Q: A leucine sits in one of the target's loops, between a glycine and an alanine. What protein does it belong to, and what binder faces it?

A: The target is an alkaline proteinase inhibitor/outer membrane lipoprotein Omp19 domain-containing protein from Hyphomicrobiales, possibly just one domain of it. Facing it is an 89-residue minibinder. All structures and binding effects here come from computer prediction, with none measured in a laboratory.

Q: Here is the target sequence: MSVARLLRTCFIQAPLIPFAMLAALSAEPAGADEPLAKVIADGKPWEMFVVKRRASNILVFRPDGGGTISDGLASIHPTWRAVPGGICVRPKPGDAERCLDLARTKDGIAASQNGRTVWVLKR

And here is the starting binder, the first template: QRRRRYRRIEARNSGYVDILAQALRRLFPDHPVQAEIFYDPGSGTLFLRLRSANGNEVTLTWEPDDDDFLMIPPEFRERIRRFAREARR

Backbone model:
């Protein structure tokens, strides 16, 4: 009698996140197909031109939130997450995130902070 | 002579030590190298010293930059590669 009621209190329901609402917003014309952070994070390499250095690294961000940035001598394994209008990147556990605004340009995807372009990602 | 461990550098981005340590381990996987990495917060300058067992050495200094997540500046990459080639002797 009491045992059956104990089993009912152990219900683990993962509530369905209403992804259909986000998909409906994504069905808006033209500019809402996919966040640029997700476009960048397709698991394939980008040339990461660092504006201040006038030099490039190779950036790979993966859909799982991991990545690699390499300059041919050193590699780091950052994590990333999408945010509205941009991307936040953490170079390693315990480091502060750096969040950048993303925009398409004729030269690629520009990443900026405080109105200054930091990187341009090119393919 | 003296074996120096990498030091944790107190900088805005603690990844400097890990980035440089990975690069050094890739360049010198089987070769004893003395390495010293130091960040001077007063000048904002990172120092990298490398000494090989055969007496070759390189010292590089630069101002770290978050824009490239502390990657080694391109102008220093060939100097480190040359040191690595000479240290293998």
């Amino acid at each position: 009698m009491s045992v059956a009621r104990l089993l009912r209190t152990c219900f683990i329901q993962a509530p369905l996140i209403p992804f259909a609402m986000l998909a409906a917003l994504s069905a808006e014309p033209a500019g809402a197909d996919e966040p640029l952070a997700k476009v960048i994070a397709d698991g394939k390499p980008w040339e990461m031109f660092v504006v201040k250095r006038r030099a490039s690294n190779i950036l790979v961000f993966r859909p799982d939130g991991g990545g690699t940035i390499s300059d041919g001598l050193a590699s780091i394994h950052p994590t990333w997450r999408a945010v509205p209008g941009g991307i936040c990147v953490r170079p390693k556990p315990g480091d502060a995130e750096r969040c950048l605004d993303l925009a398409r340009t004729k030269d690629g995807i520009a990443a900026s902070q405080n109105g200054r372009t930091v990187w341009v990602l090119k393919r | 002579q003296r074996r120096r461990r990498y030091r944790r550098i107190e900088a805005r981005n603690s990844g400097y030590v890990d980035i440089l340590a990975q690069a050094l381990r890739r360049l010198f996987p089987d070769h004893p190298v003395q390495a010293e990495i130091f960040y001077d917060p007063g000048s904002g300058t990172l120092f990298l010293r490398l000494r090989s067992a055969n007496g070759n050495e390189v010292t590089l200094t630069w101002e770290p930059d978050d824009d490239d997540f502390l990657m080694i500046p391109p102008e220093f990459r060939e100097r480190i590669r040359r040191f690595a080639r000479e240290a293998r002797r």

How do they meet?

A: That leucine is target L73. The binder's first helix lies along target L73, A74 and I76, and its second helix also reaches L73. A binder loop sets F69 among hydrophobic target residues, while its aspartates meet target K52, R53, R98 and R116.

Q: What does D18->E/I80->L do to the binder? D18, in the first helix, grazes target K92, and I80, in the second, has no steady target contact.

A: This mutant is predicted to bind much better and becomes the template. Neither new residue holds a steady contact, but binder Q22 now packs on target A74 and hydrogen-bonds to the S75 backbone, while binder A23 moves from A74 to L73. The helices may sit more favorably, though neither substitution can be credited separately.

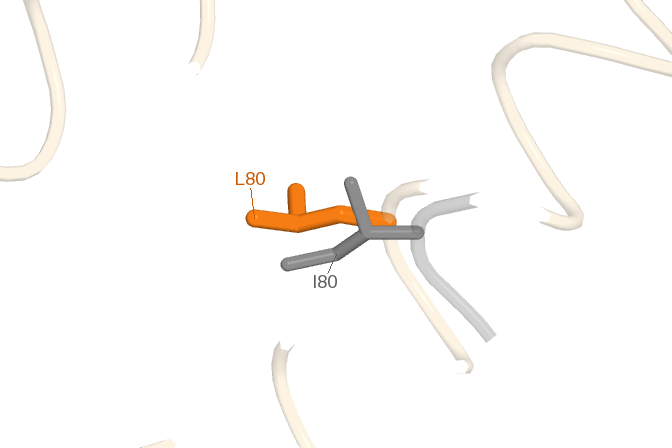
I80->L is shown with the old binder laid onto the new pose, old side chain gray and new orange; no target residue, otherwise blue, is near enough to draw. Only one of the repeated predictions is pictured each time, with dashes for its possible hydrogen bonds; some don't hold up in repeat predictions, and the text doesn't count them.

Q: And D67->L? This loop aspartate forms salt bridges with target K52, R98 and R116 and touches V118.

A: Predicted affinity decreases sharply. The pose shifts, and leucine lies against target R98, L100 and V118, with a backbone hydrogen bond to W119. That packing probably cannot replace a negative charge amid basic side chains.

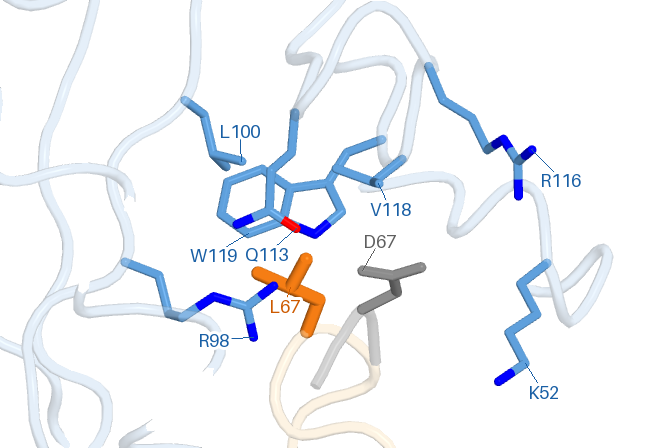
D67->L is shown with target K52, R98, L100, R116, V118 and W119.

Q: What about Q22->M/E63->K? Q22 holds target A74 and the S75 backbone, while loop residue E63 only brushes target R53.

A: The mutant is expected to be a much weaker binder. Methionine rests on A74 and S75 without the hydrogen bond, and binder R77 loses its salt bridge to target D71. The missing bond may matter, but so may putting lysine near R53.

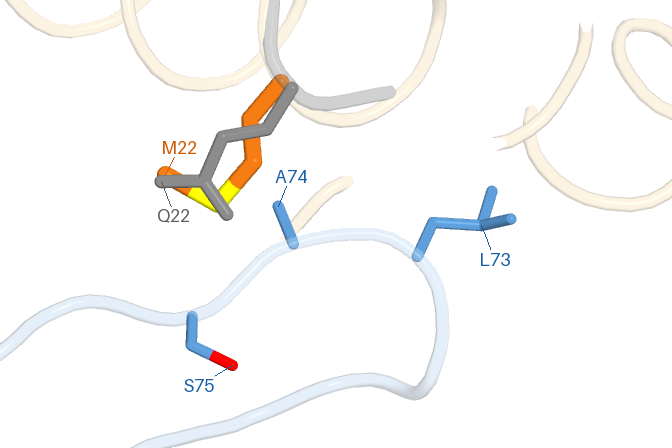
Q22->M is shown with target L73, A74 and S75.

Q: Suppose that same glutamine, on target A74 and S75, changes alone, as Q22->R?

A: It is predicted to bind far worse. Arginine keeps the bond to S75 but leaves A74, and in the shifted pose binder F69 loses target M48 and L100. A hydrogen bond alone seems insufficient; glutamine's size and neutrality may suit this spot.

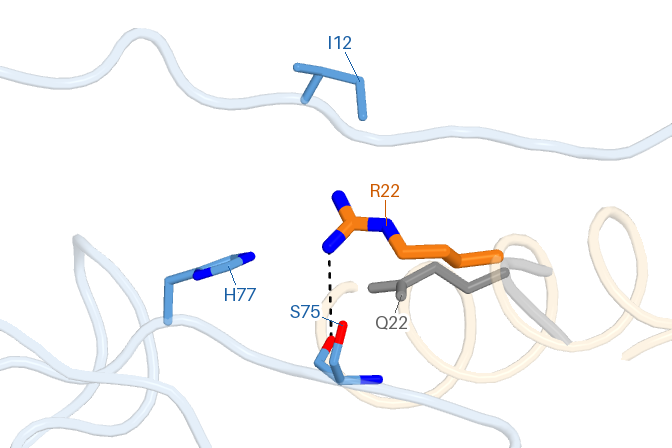
Q22->R is shown near target I12, S75 and H77, with the old binder laid onto the new pose.

Q: How does D67->E fare, replacing the aspartate that bridges target K52, R98 and R116?

A: Predicted affinity is essentially unchanged, so the template stays. Glutamate retains the R116 bridge and the V118 contact. Set beside the leucine mutant, this suggests that the negative charge matters more than the exact set of partners.

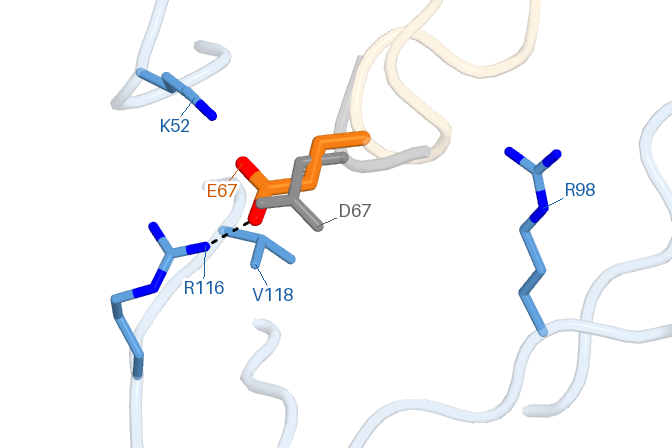
D67->E is shown with target K52, R98, R116 and V118.

Q: And R26->I/R77->N? These arginines, one from each helix, lie against target L73, and R77 also pairs with target D71.

A: This one is predicted to bind worse. Both replacements still touch L73, but the short, neutral asparagine no longer reaches D71. Losing that pairing is a plausible cost, although the two substitutions are not separated.

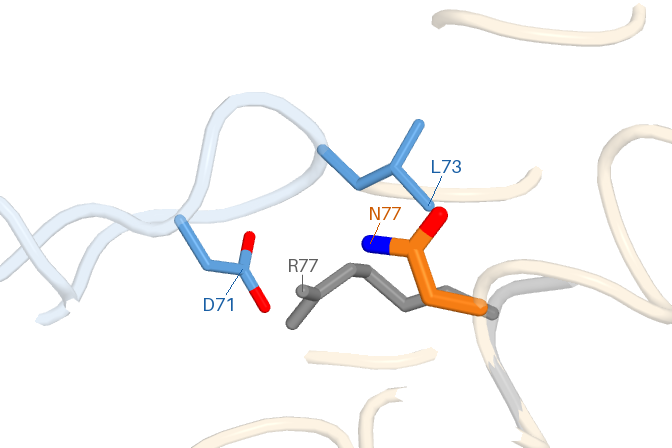
R77->N is shown with target D71 and L73.

Q: What happens with R7->M, early in the first helix, where the arginine makes no lasting target contact?

A: It is expected to bind about as well as the template, which is kept. Methionine stays off the target too. Binder R77 loses its bridge to target D71 here, so that bridge alone may not be decisive.

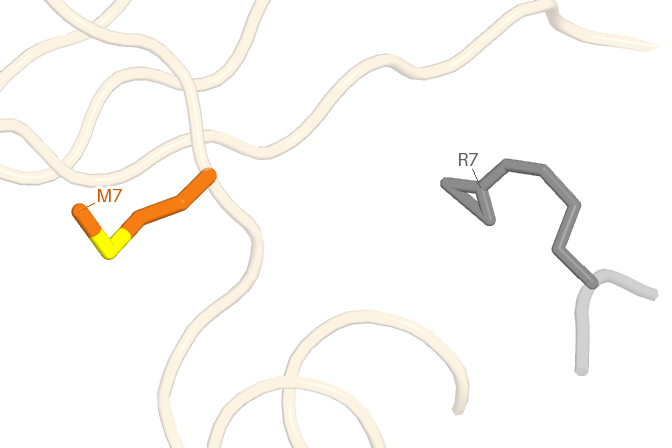
R7->M is shown with the old binder laid onto the new pose and no target residue within drawing range.

Q: Consider G15->V/D68->K. G15, in the first helix, skims target K92, and loop residue D68 forms a salt bridge with target R53.

A: Predicted affinity decreases. Valine gains packing on target I76, P91 and K92, but lysine leaves R53, and in the altered pose binder D67 loses its bridges to target K52 and R98. Reversing a charge beside this basic patch may outweigh the added packing.

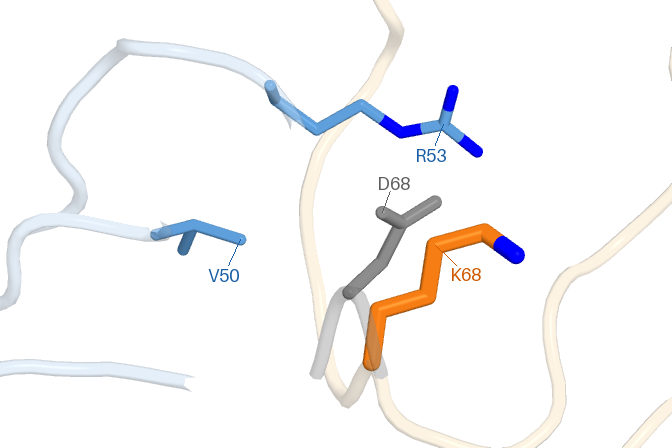
D68->K is shown with target V50 and R53.

Q: What of Q22->Y/M71->L? Q22 contacts target A74 and S75, and loop residue M71 rests on target S70, D71 and I76.

A: The result is expected to be a far weaker binder. Neither new side chain keeps a steady contact, and binder A23 and R26 come off target L73. The bulky ring or the branched leucine may fit poorly along this stretch.

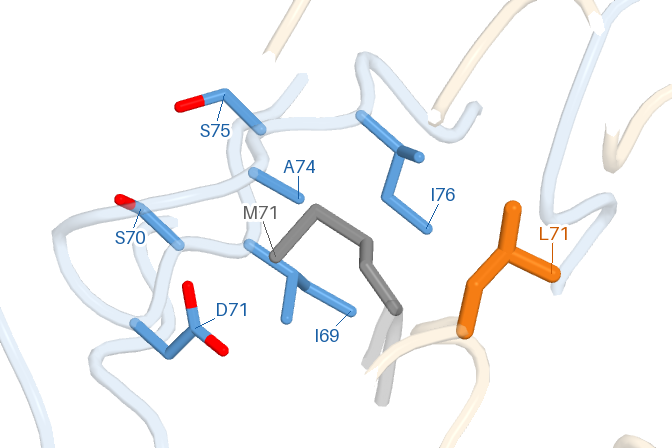
M71->L is shown with target I69, S70, D71, A74, S75 and I76.

Q: And D68->K by itself, replacing the partner of target R53?

A: It is predicted to bind worse. The pose moves, and lysine finds target P91 and D95, while binder D67 loses target K52 and V118. Even with a new salt bridge to D95, positive charge seems to unsettle the acidic loop.

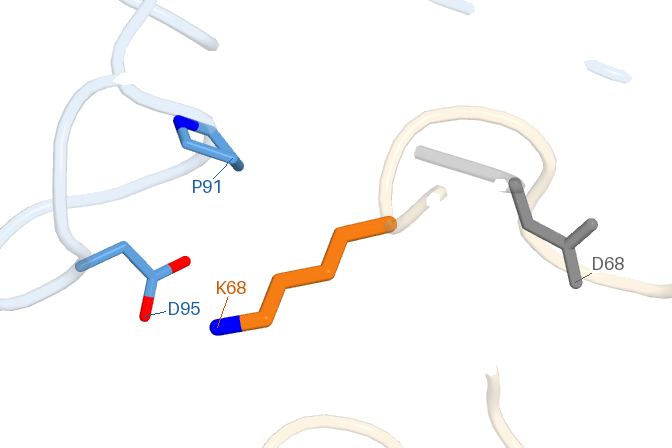
D68->K is shown near target P91 and D95, with the old binder laid onto the new pose.

Q: What does M71->P do, at the methionine lying on target S70, D71 and I76?

A: Predicted affinity increases, and this mutant becomes the template. Proline keeps those contacts and adds target I69 and A74. The pose shifts: binder D66 now bonds to target R53, and binder D67 pairs with target K92, though close to the like-charged D95. The compact ring probably fits snugly and may stiffen the loop.

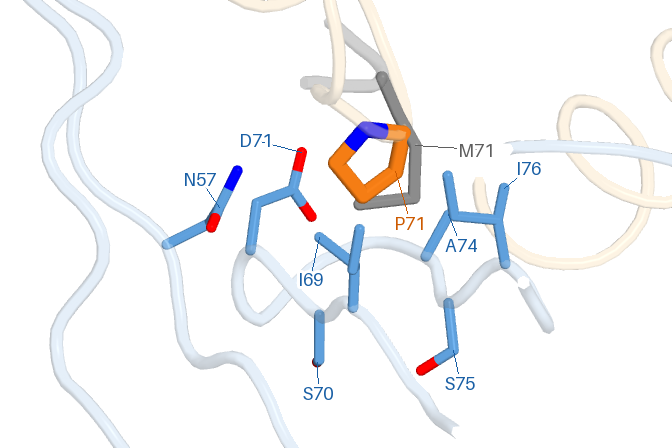
M71->P is shown with target N57, I69, S70, D71, A74, S75 and I76.

Q: How about D66->P? This loop aspartate now holds target R53 through a salt bridge and a backbone hydrogen bond.

A: Predicted affinity barely moves, and the template stands. Proline's backbone bonds to target R98, and binder D67 returns to target R98 and R116. The loop apparently has alternative partners that make up for the loss.

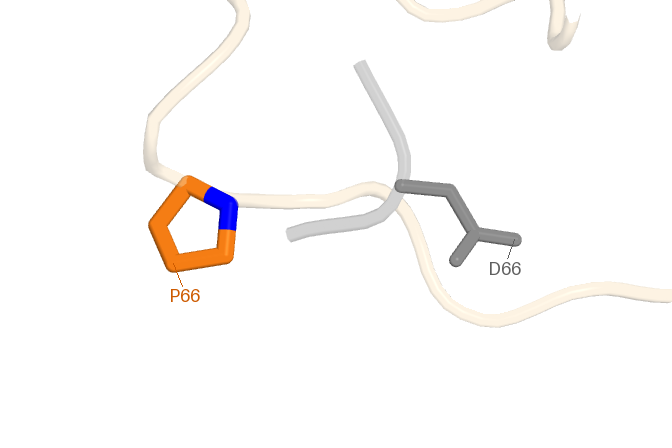
D66->P is shown with the old binder laid onto the new pose and no target residue near enough to appear.

Q: And P64->F/L70->S, both in that loop? P64 has no steady target contact, while L70 packs on target V50, R53 and A55.

A: The pair is expected to make a weaker binder. Phenylalanine finds no partner, and serine trades the packing for a hydrogen bond to target N57. Lost hydrophobic contact is a likely cost, though removing proline could also loosen the loop.

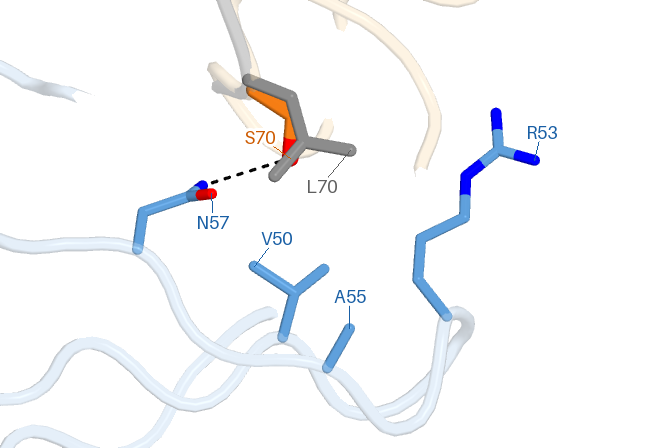
L70->S is shown with target V50, R53, A55 and N57.

Q: What follows from Y16->Q, where the first-helix tyrosine only grazes target K92?

A: The mutant is predicted to bind much as the template does, and is not carried forward. Glutamine makes no steady contact, and binder I19 and D67 lose K92, suggesting that contacts with this lysine are dispensable.

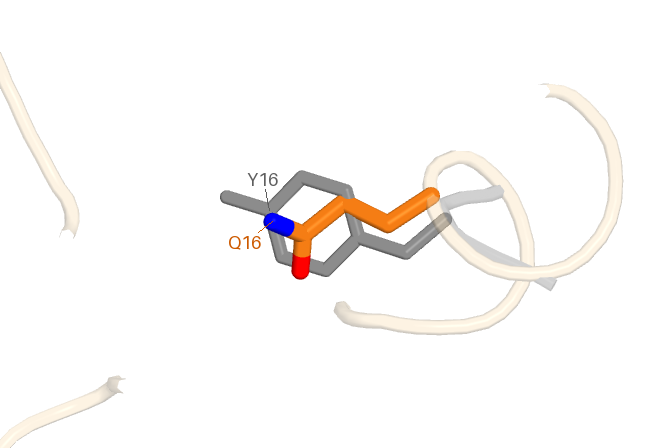
Y16->Q is shown with the old binder laid onto the new pose and no target residue close enough to draw.

Q: What about R2->E/L48->A? R2 is in the first helix and L48 in the second strand, neither steadily touching the target.

A: Predicted affinity decreases. The new residues also stay off the target, and the loop aspartates change partners. The contacts do not explain the result; trimming the leucine might disturb the binder's own packing.

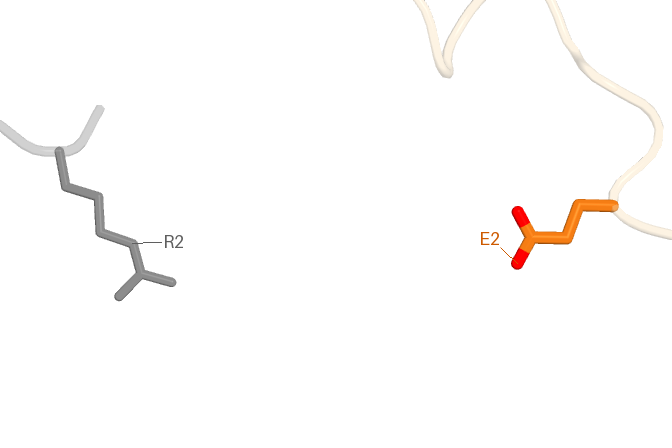
R2->E is shown with the old binder laid onto the new pose and no target residue in range.

Q: And I72->T, at the loop isoleucine that packs on target L73 and A74?

A: This mutant is predicted to bind much worse. Threonine hydrogen-bonds to target D71 but gives up both packing contacts, and as the pose shifts binder Q22 loses A74. This nonpolar spot appears to need a hydrophobic partner.

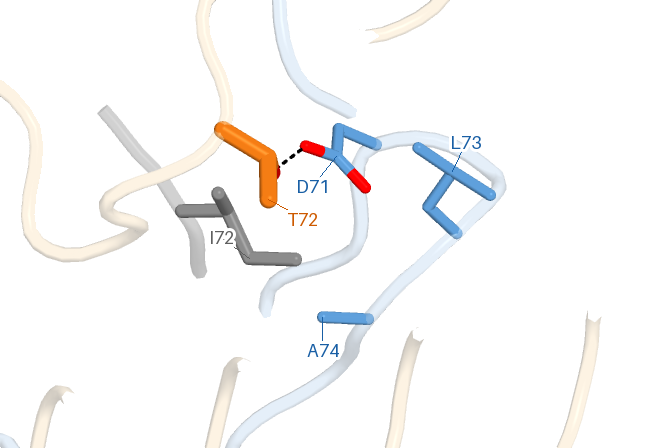
I72->T is shown with target D71, L73 and A74.

Q: How does Q22->L/L27->E turn out? In the first helix, Q22 engages target A74 and S75, and L27 lies on target L73.

A: Predicted affinity decreases steeply. Leucine makes no steady contact, glutamate sits against L73, and binder A23 and R26 lose L73 in a shifted pose. The missing hydrogen bond and a charge beside a nonpolar side chain could both contribute.

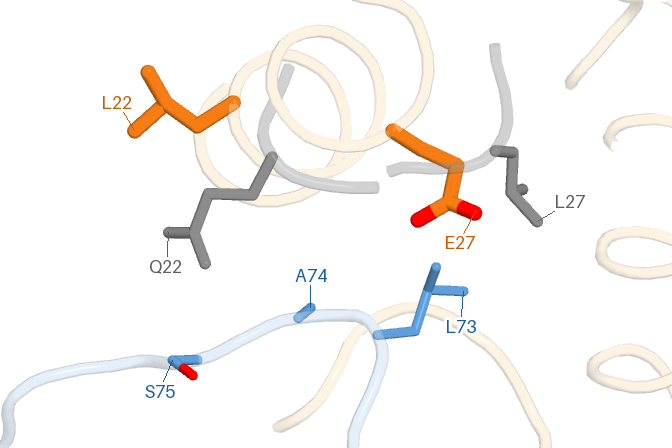
Q22->L/L27->E is shown with target L73, A74 and S75.

Q: And R12->Y/I19->T, in the same helix? R12 brushes target P93, G94 and D95, and I19 packs on target I76 and K92.

A: It is expected to be a much weaker binder. Tyrosine has no steady contact, threonine keeps only I76, and the pose changes so that binder Q22 loses target A74 and S75. A smaller, polar residue at 19 may seat the helix poorly, but its share is uncertain.

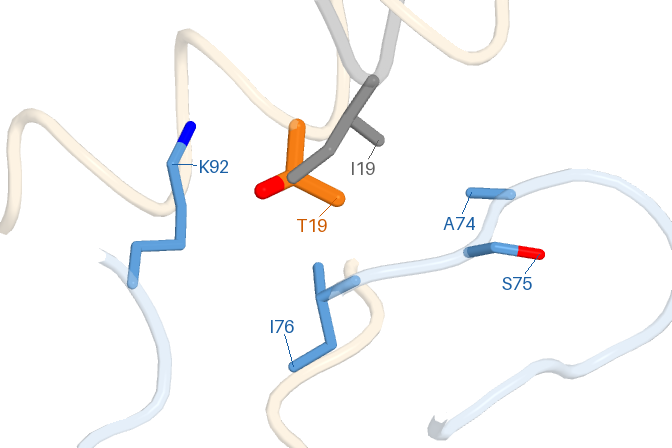
I19->T is shown with target A74, S75, I76 and K92.

Q: Which design comes out best overall?

A: The one carrying D18->E/M71->P/I80->L, which has a confidently modelled interface and is predicted to bind much better than the start. Its sequence is: QRRRRYRRIEARNSGYVEILAQALRRLFPDHPVQAEIFYDPGSGTLFLRLRSANGNEVTLTWEPDDDDFLPIPPEFRERLRRFAREARR

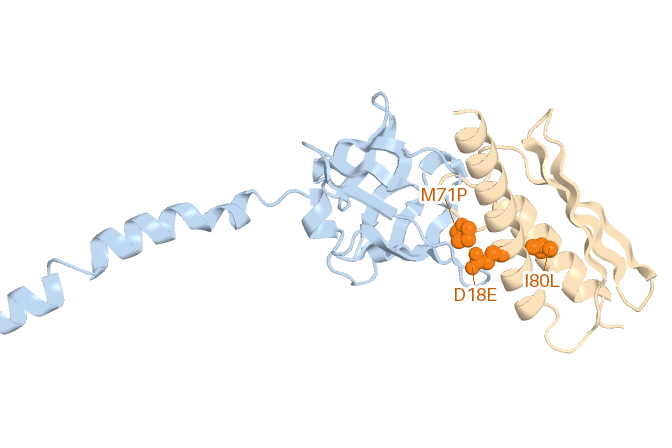
The final complex is shown with the target pale blue, the binder pale orange and the side chains that differ from the start as orange spheres.

Q: What does this target want from a binder?

A: The predictions favor nonpolar cover for target L73, A74 and I76, with isoleucine at binder position 72 and compact proline at 71. Binder I19, A23, R26, L27 and R77 surround the same stretch, and L70 covers target V50 and A55, though none is changed alone. Binder F69 lies against target V89, P91, L100, V118 and W119, which suggests a place for a large aromatic, but it is never varied.

They also favor glutamine at binder position 22, where it both packs and bonds to the target backbone, and acidic residues at 67 and 68 facing the target's lysines and arginines, although those two are varied only before the proline arrives. What they discourage is leucine at 67, lysine at 68, arginine at 22, and trading hydrophobic packing for a lone hydrogen bond.